# Reading an antibody interface on a GNAT acetyltransferase

The target is a GNAT-family acetyltransferase from Bacillota. The site considered here spans several β-strands and the loops and helices beside them, and the binder is an antibody Fv. All structures and effects on binding come from computer modelling, and none is measured.

Target sequence: MEFKEETSRIVLLDEGKEIGEITWSTDGGDGLIVEHTGVDGTYRGQGLAGKLVAEVVAYARRNDKKIIPVCSYAKKEFERTPDYEDVWKK

Starting Fv: VH: QVQLQQWGAGLLKPSETLSLTCAVYGGSKFPYEVSWIRQPPGKGLEWIGEIDDDGNSIYNPSLKSRVTMSVDTSKNQFSLKVSSVTAADTAVYFCARGQDSARNMAVWGKGTTVTVSS VL: QSVLTQPPSASGTPGQRVSISCSGSSSFLENYLVWWYQQLPGTAPKLLIFYNKLRPSGVPDRFSGSKSGTSASLAISGLRSEDEADYYCAAMSYSPFDIVFGTGTKVTVL

Folding the sequences together gives this model.
């Protein structure tokens, strides 16, 4: 499995098949509004949504951005992951 | 292009259970949360709650005790039930969802009018 | 339960600018993103503004949103007869989680 950065999206691929995504918009400043985290139903139960959130956190750190977690998955991940506090734009 | 089609019972007696269904056609490869919103005659919009395709639901705190949502992922159908209805539950009921982002409710069903006899 | 208050009505003549306020408790909107919806008579709402000021594709730039402190505003410049509708702000709260719609504003084009 591999992650692929696209414009305002990170895709999770399994042998070239898109099996998950995390998407965002900008707030016009340094904020990435994370608005969708989705995983293919046949791939659930493997922690892949959490890995997608981790990837957008790494992306934000590399690009000096902060994250506004609007979608339910991202919100839960940020609430339970103290390491993400430095990129959480409240 | 995402489209939402709604159906369900429109005329109820007090104490009955309201049951509505929303089917999602088209859209992105990965599903979004579906919200239900109602609008009493001549009044404003009230969010009822949302449900994702895993069946995780969040309800309006003021309605939580009477509301249940479910999903049939094989059919992309989202259901709303409101128990113990009264005349105050008379409204147009909409389902809505995002198209390119969660909670940016860009796609709405046409609405289902529900009347609870007084 | 949080309430977002809007004026019940607003009016203008064609070509004018109309502004609609949306206000909550003193601290409510300060921390929340704001949406705006247009509802033409007999139809479902249409998303006009998201994340305080962004427009979906197909919404003309004469619709603009802003947020300052505990208040948000929708402005309609170059008012047209087809803008006659009900307008609702909305905000998302986190504790408890809720989506709150404003009380609604009927815009009349004179």
């Amino acid at each position: 499995m591999e992650f692929k950065e696209e414009t305002s999206r990170i895709v999770l691929l399994d042998e070239g098949k898109e099996i998950g995504e995390i998407t965002w918009s900008t707030d016009g400043g340094d904020g990435l509004i994370v608005e969708h985290t989705g995983v293919d139903g046949t791939y659930r139960g493997q922690g892949l949504a959490g890995k997608l959130v981790a990837e957008v956190v790494a992306y934000a750190r590399r690009n000096d951005k902060k994250i506004i977690p609007v979608c339910s998955y991202a919100k839960k991940e940020f609430e339970r992951t103290p390491d993400y506090e430095d990129v959480w734009k409240k | 292009q995402v489209q939402l089609q709604q159906w369900g019972a429109g005329l109820l007696k007090p104490s009955e259970t309201l049951s509505l269904t929303c089917a999602v056609y088209g859209g992105s490869k990965f599903p979004y949360e579906v919200s239900w919103i109602r609008q009493p005659p001549g009044k404003g919009l009230e969010w009822i709650g949302e449900i994702d395709d895993d069946g995780n639901s969040i309800y309006n705190p003021s309605l939580k005790s009477r509301v249940t949502m479910s999903v049939d992922t094989s059919k992309n159908q989202f259901s709303l039930k409101v128990s113990s209805v009264t005349a105050a539950d008379t409204a147009v009921y909409f389902c809505a969802r995002g198209q390119d982002s969660a909670r940016n409710m860009a796609v709405w069903g046409k609405g289902t009018t529900v009347t609870v006899s007084s | 339960q949080s309430v977002l208050t809007q004026p019940p009505s607003a009016s203008g003549t064609p070509g004018q600018r109309v502004s609609i306020s949306c206000s909550g408790s003193s601290s409510f909107l300060e921390n929340y993103l704001v949406w705006w919806y247009q509802q033409l008579p007999g139809t479902a709402p249409k998303l006009l503004i998201f994340y305080n000021k962004l427009r979906p594709s197909g919404v003309p730039d004469r619709f603009s949103g802003s947020k300052s402190g505990t208040s948000a505003s929708l402005a309609i410049s170059g008012l047209r007869s087809e803008d006659e509708a009900d307008y609702y702000c909305a905000a998302m709260s986190y504790s408890p989680f809720d989506i709150v719609f404003g009380t609604g504003t009927k815009v009349t084009v004179l």

Binder residues carry HC for the heavy chain or LC for the light chain, and residues without a prefix belong to the target. Numbering runs sequentially along each chain and follows no antibody scheme.

At the start, HC Phe30 lies across the strands bearing Ile19 to Glu21 and His36 to Val39. HC Pro31 hydrogen-bonds to His36 through its backbone, and HC Ala102 pairs its backbone with that of Glu35. Each variant is built on and compared with the best design so far, called the template.

## The strands around Thr26 and Glu35

What does LC L54K do in CDR-L2? Predicted binding is improved. The leucine only grazes Thr26, whereas the lysine hydrogen-bonds to its backbone. A flexible donor probably suits this polar spot better than a hydrocarbon side chain does. The replacement enters the template.

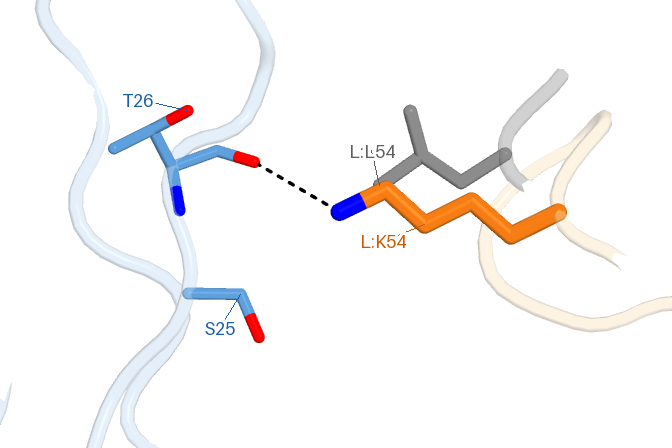
LC L54K beside Ser25 and Thr26, with the old side chain gray, the new one orange and target residues blue. These views use one predicted model apiece and draw its polar contacts as dashes; the text follows the consensus of the predictions, so the two can differ.

How does HC A102V fare in CDR-H3? It is computed to be unfavorable. Alanine makes the backbone hydrogen bond with Glu35 and rests against Cys71, but valine keeps no lasting contact. HC Ser101 also leaves Glu35, although HC Arg103 picks up Cys71. The branched side chain may be too bulky to let the loop sit close, and the template keeps alanine.

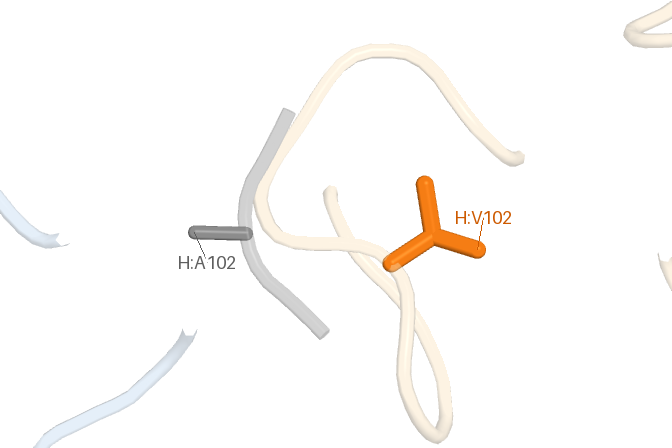
HC A102V, with the old binder laid onto the new pose and no target residue near enough to draw.

What follows from combining HC F30N, HC D53W and LC Y51R? Predicted binding is far weaker. In the template, HC Phe30 covers the strand surface, HC Asp53 forms a salt bridge with Arg44, and LC Tyr51 lies against Ile33 and Glu35. The variant cannot be placed reliably on the target, so its contacts are unknown. Removing those rings and the charge pair could all matter, and the template stands.

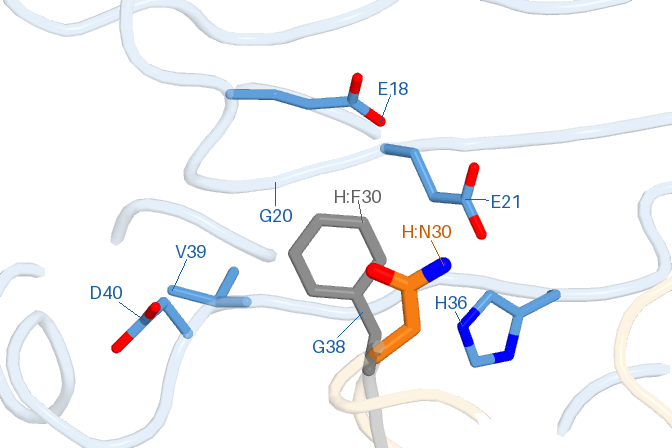
HC F30N laid onto the earlier pose, near Glu18, Gly20, Glu21, His36 and Gly38 to Asp40.

## The surfaces around Arg44, Lys75 and Trp88

Where does HC D54Y in CDR-H2, paired with LC S95R in CDR-L3, lead? The pair is expected to enhance affinity. HC Tyr54 gives up the aspartate's salt bridge with Arg44 but lies against Arg44, Ala49 and Tyr73. Where the serine had no stable partner, LC Arg95 forms a salt bridge with Glu85 and leans on Trp88, despite the like charge of Lys90 nearby.

Elsewhere, HC Glu50 and HC Ile58 reach Lys75, while HC Ala102 loses its contacts. Either replacement could account for the gain, and both are carried forward.

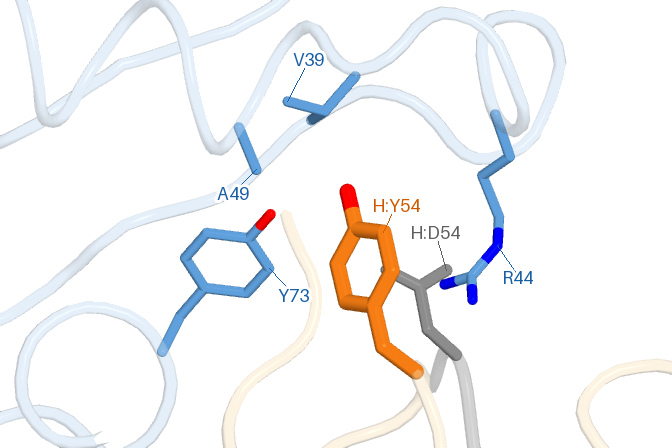
HC D54Y with Val39, Arg44, Ala49 and Tyr73.

What if HC K29I in CDR-H1 accompanies the reversal HC Y54D? This variant is a poorer predicted binder. The salt bridge from HC Lys29 to Glu18 disappears along with the tyrosine's contacts, and neither new residue engages the target steadily. HC Phe30 also covers less of the strands. The cost cannot be divided between the replacements, and neither is kept.

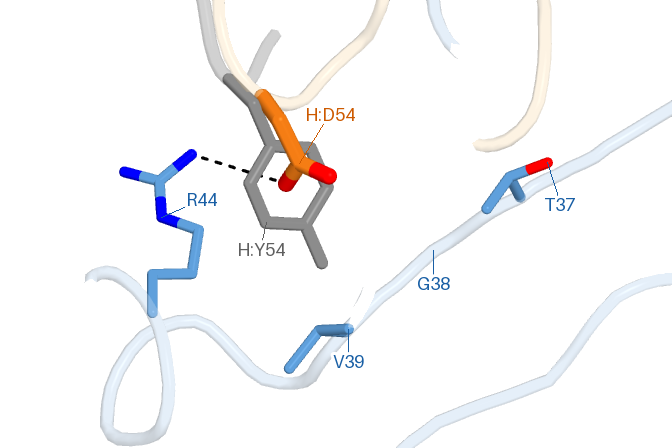
HC Y54D near Thr37, Gly38, Val39 and Arg44, with the old binder laid onto the new pose.

How do HC Y32H, LC R95S and LC F97L act together? Predicted binding is reduced. HC His32 touches His36 just as the tyrosine does, so the visible losses lie mainly in CDR-L3. Serine abandons Glu85 and Trp88, and leucine retains only Lys75 from a phenylalanine footprint that includes Pro69, Glu79 and Trp88. This shrinking patch is a plausible cause. The template is unchanged.

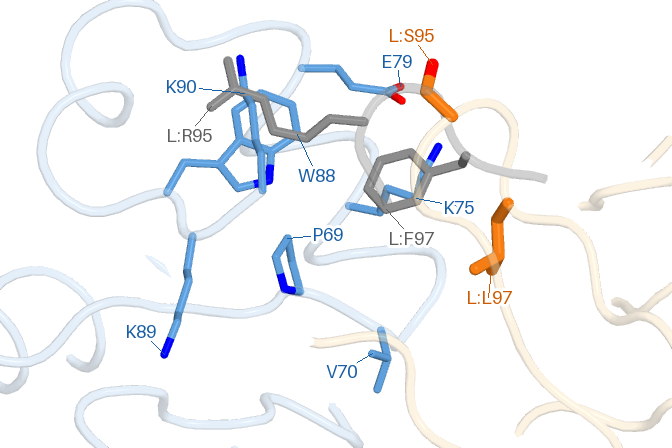
LC F97L and LC R95S with Pro69, Val70, Lys75, Glu79 and Trp88 to Lys90.

What comes of HC Y54Q and HC I58D in CDR-H2, together with LC F97Q? The combination is computed to be favorable. HC Asp58 adds a salt bridge to Lys75, which isoleucine could only touch. LC Gln97 lets go of Glu79 and Trp88 but stays against Lys75 and hydrogen-bonds to the backbone of Pro69. HC Gln54 merely brushes Arg44 and Tyr73, while LC Tyr94 gains Asp27 and Lys90 as partners. The new polar pairings may outweigh the lost ring contacts, and all three replacements join the template.

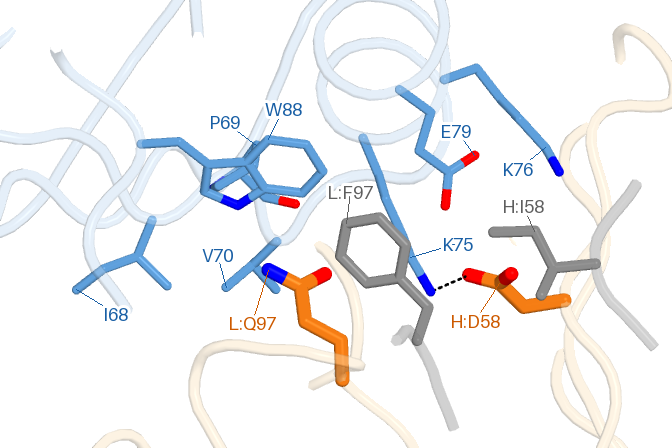
LC F97Q and HC I58D with Ile68 to Val70, Lys75, Lys76, Glu79 and Trp88.

What does HC Q54Y do alone? Predicted binding is stronger. Tyrosine settles against Arg44 and Tyr73, which glutamine hardly reaches, and HC Asp52 gains a hydrogen bond to the backbone of Tyr73. A broad ring seems to fill this space better, suggesting that the previous variant gained in spite of HC Gln54. Tyrosine returns to the template.

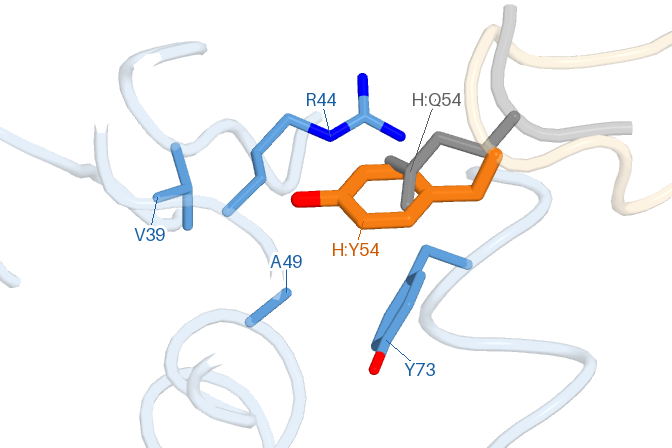
HC Q54Y with Val39, Arg44, Ala49 and Tyr73.

## The His36 strand and the Pro69 region

How does the interface respond to HC P31R in CDR-H1, HC S101R in CDR-H3 and LC Q97L? The set is expected to reduce affinity greatly. HC Arg31 loses the proline's backbone hydrogen bond to His36 and approaches the positive Arg44. HC Arg101 trades the serine's contact with Glu35 for Thr23 and a salt bridge to Glu21, close to the positive Arg9. LC Leu97 loses Pro69, and HC Ala102 disengages too. This variant alone cannot separate these effects, and it is set aside.

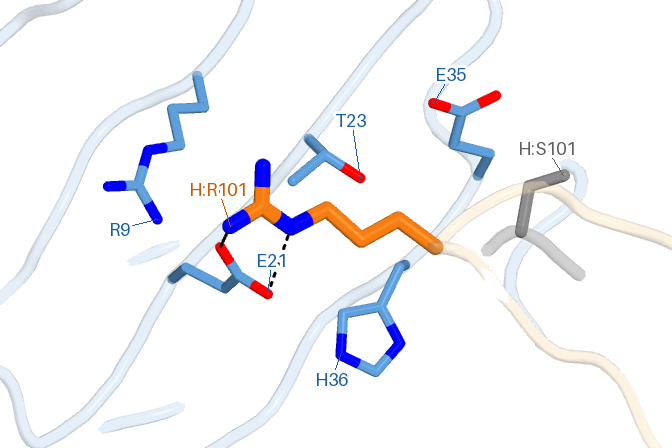
HC S101R with Arg9, Glu21, Thr23, Glu35 and His36.

What about HC A102F in CDR-H3? It gives a much poorer predicted binder. Like valine, phenylalanine holds neither the Glu35 backbone nor Cys71, and HC Ser101 again parts from Glu35. Since both larger side chains behave this way, there is probably little room here. Alanine stays.

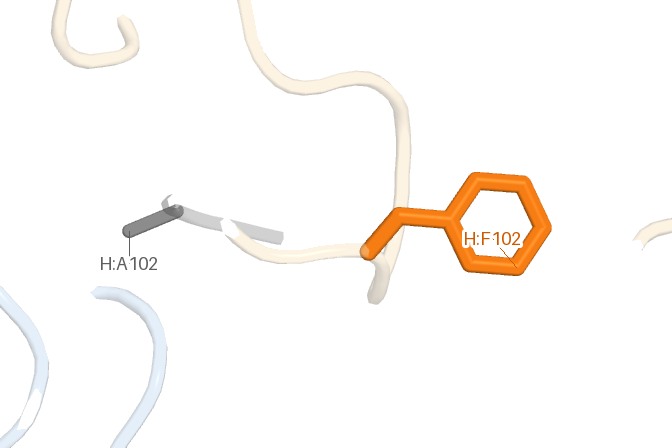
HC A102F, with the old binder laid onto the new pose and no target residue near enough to draw.

What is the effect of LC Q97L by itself? Predicted binding is sharply reduced. Leucine still touches Lys75, but its side chain cannot donate a hydrogen bond to the Pro69 backbone. The bond from HC Asp52 to Tyr73 is also lost. Because the two side chains are similar in size, the glutamine's amide is probably what matters, and the template retains it.

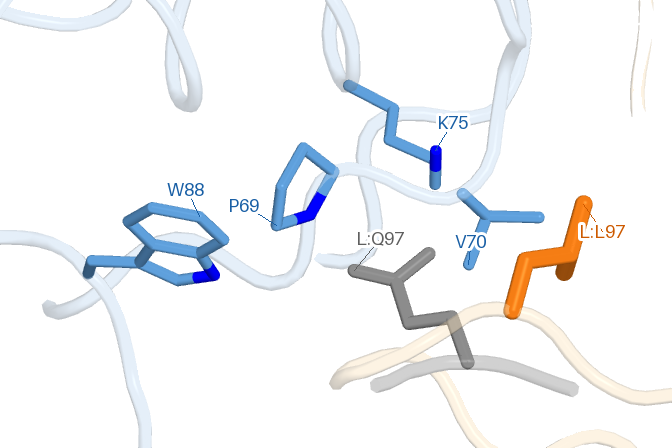
LC Q97L with Pro69, Val70, Lys75 and Trp88.

How does HC P31R fare alongside HC D58N and LC M92L? Together they are computed to be unfavorable. This time HC Arg31 preserves the backbone bond to His36 and reaches Tyr73, while LC Leu92 meets Val70 as methionine does. Neutral HC Asn58 loses the salt bridge to Lys75 and only skims Lys76. That missing charge pair may contribute, though CDR-H1 contacts with Glu18 and His36 also thin out. None of the replacements is adopted.

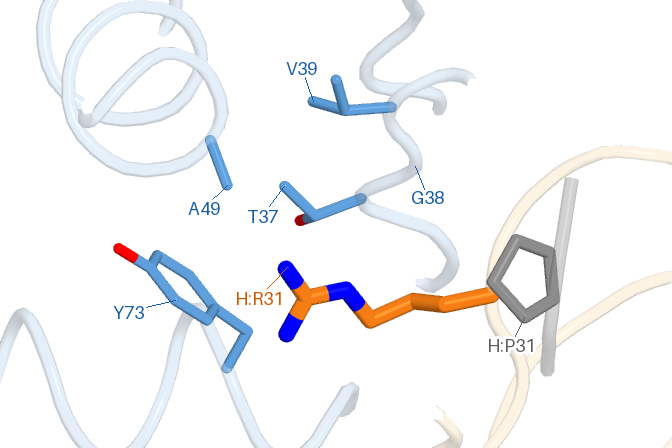
HC P31R with Thr37 to Val39, Ala49 and Tyr73.

What happens when HC S101R is paired with LC Q97L? Predicted binding is essentially unchanged, and the template stays. Leucine again loses Pro69. In place of the serine's contact with Glu35, HC Arg101 forms a salt bridge with Glu21 and uses its backbone to hydrogen-bond to Thr23, although it lies against the like-charged Arg9.

Because LC Q97L alone is very costly, the arginine appears to compensate. The earlier variant that adds HC P31R to this pair has far weaker predicted binding, which implicates HC Arg31 in that setting.

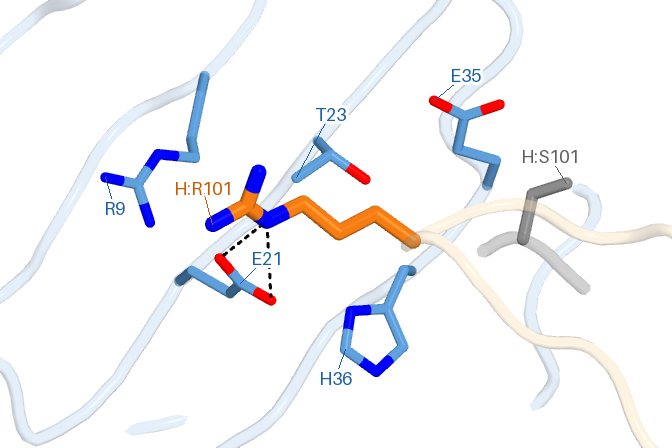
HC S101R among Arg9, Glu21, Thr23, Glu35 and His36.

## Ser72 and the target's C-terminal tail

What results from HC E33K in CDR-H1, HC D52T in CDR-H2 and LC Y94D in CDR-L3? They are computed to be highly unfavorable. In the template, HC Glu33 and HC Asp52 hydrogen-bond to the backbones of Ser72 and Tyr73, respectively. LC Tyr94 bonds to Asp27 and lies along Ile68, Lys89 and Lys90. No dependable pose emerges for the variant, so one can only suspect the lost acceptors or an acid placed near Asp27. The variant is dropped.

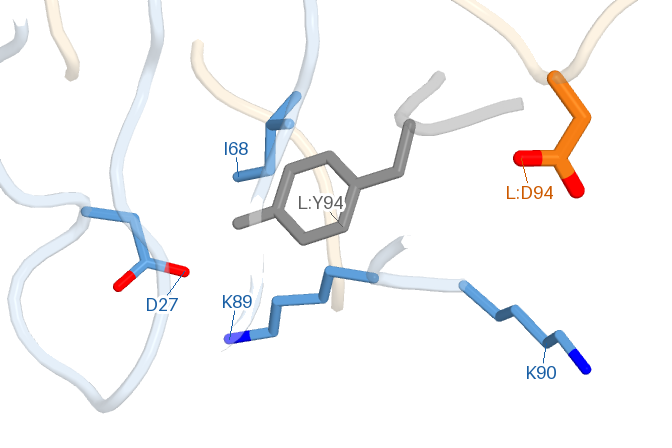
LC Y94D laid onto the earlier pose, with Asp27, Ile68, Lys89 and Lys90.

How do the neighboring replacements LC Y94I and LC R95I perform? Predicted binding is much weaker. LC Ile94 keeps Ile68 but loses Asp27, Lys89 and Lys90, and LC Ile95 reaches neither Glu85 nor Trp88. CDR-H3 also loses contacts with Glu35. Isoleucine probably lacks the reach and polar ends that this patch favors, though the two positions are not separated here. Both template residues remain.

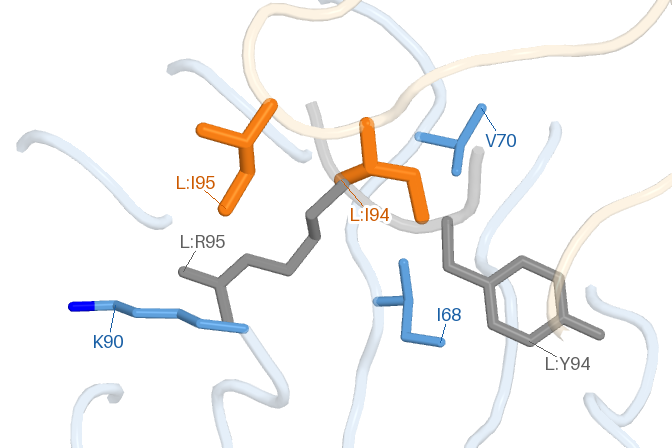
LC Y94I and LC R95I with Ile68, Val70 and Lys90, the old binder laid onto the new pose.

What does shortening an acid through HC E33D do? Predicted binding is about the same. Aspartate keeps the hydrogen bond to the Ser72 backbone and adds another to its side chain, while giving up the glutamate's contact with Cys71. Either acid seems able to serve, and the template keeps glutamate.

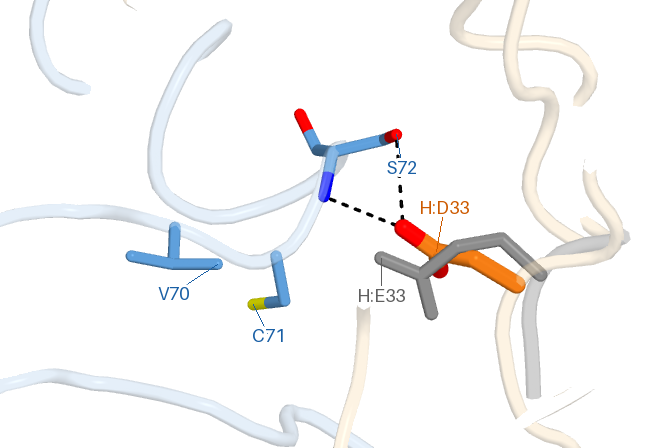
HC E33D with Val70, Cys71 and Ser72.

## The interface as a whole

The best design overall carries HC D54Y, HC I58D, LC L54K, LC S95R and LC F97Q. It is a far better predicted binder than the starting Fv, and its interface is modelled with confidence.

Its sequence: VH: QVQLQQWGAGLLKPSETLSLTCAVYGGSKFPYEVSWIRQPPGKGLEWIGEIDDYGNSDYNPSLKSRVTMSVDTSKNQFSLKVSSVTAADTAVYFCARGQDSARNMAVWGKGTTVTVSS VL: QSVLTQPPSASGTPGQRVSISCSGSSSFLENYLVWWYQQLPGTAPKLLIFYNKKRPSGVPDRFSGSKSGTSASLAISGLRSEDEADYYCAAMSYRPQDIVFGTGTKVTVL

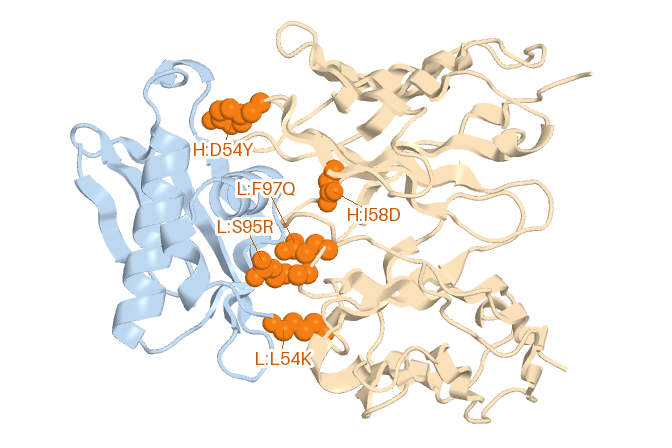
The whole final complex, with the target pale blue, the binder pale orange and side chains that differ from the start as orange spheres.

Single replacements give the clearest lessons. The predictions favor tyrosine at HC 54 against Arg44 and Tyr73, glutamine at LC 97 to bond with the Pro69 backbone, and a small alanine at HC 102 beside Glu35 and Cys71. Either acid suits HC 33 near Ser72. Lysine is preferred to leucine at LC 54, although its bond to Thr26 does not persist in the final model.

Combined replacements support further preferences less firmly: an aromatic ring at HC 30 over the strands, acids at HC 53 and HC 58 facing Arg44 and Lys75, tyrosine at LC 94 by Asp27, and arginine at LC 95 reaching Glu85 and Trp88. Arginine at HC 101 may offer an extra hold on Glu21, but it is untested alone.

The predictions argue against bulk at HC 102, leucine alone at LC 97, isoleucines at LC 94 and LC 95 together, and probably arginine at HC 31. Overall, they favor rings on the target's broad surfaces and well-matched polar groups at its charges and exposed backbone.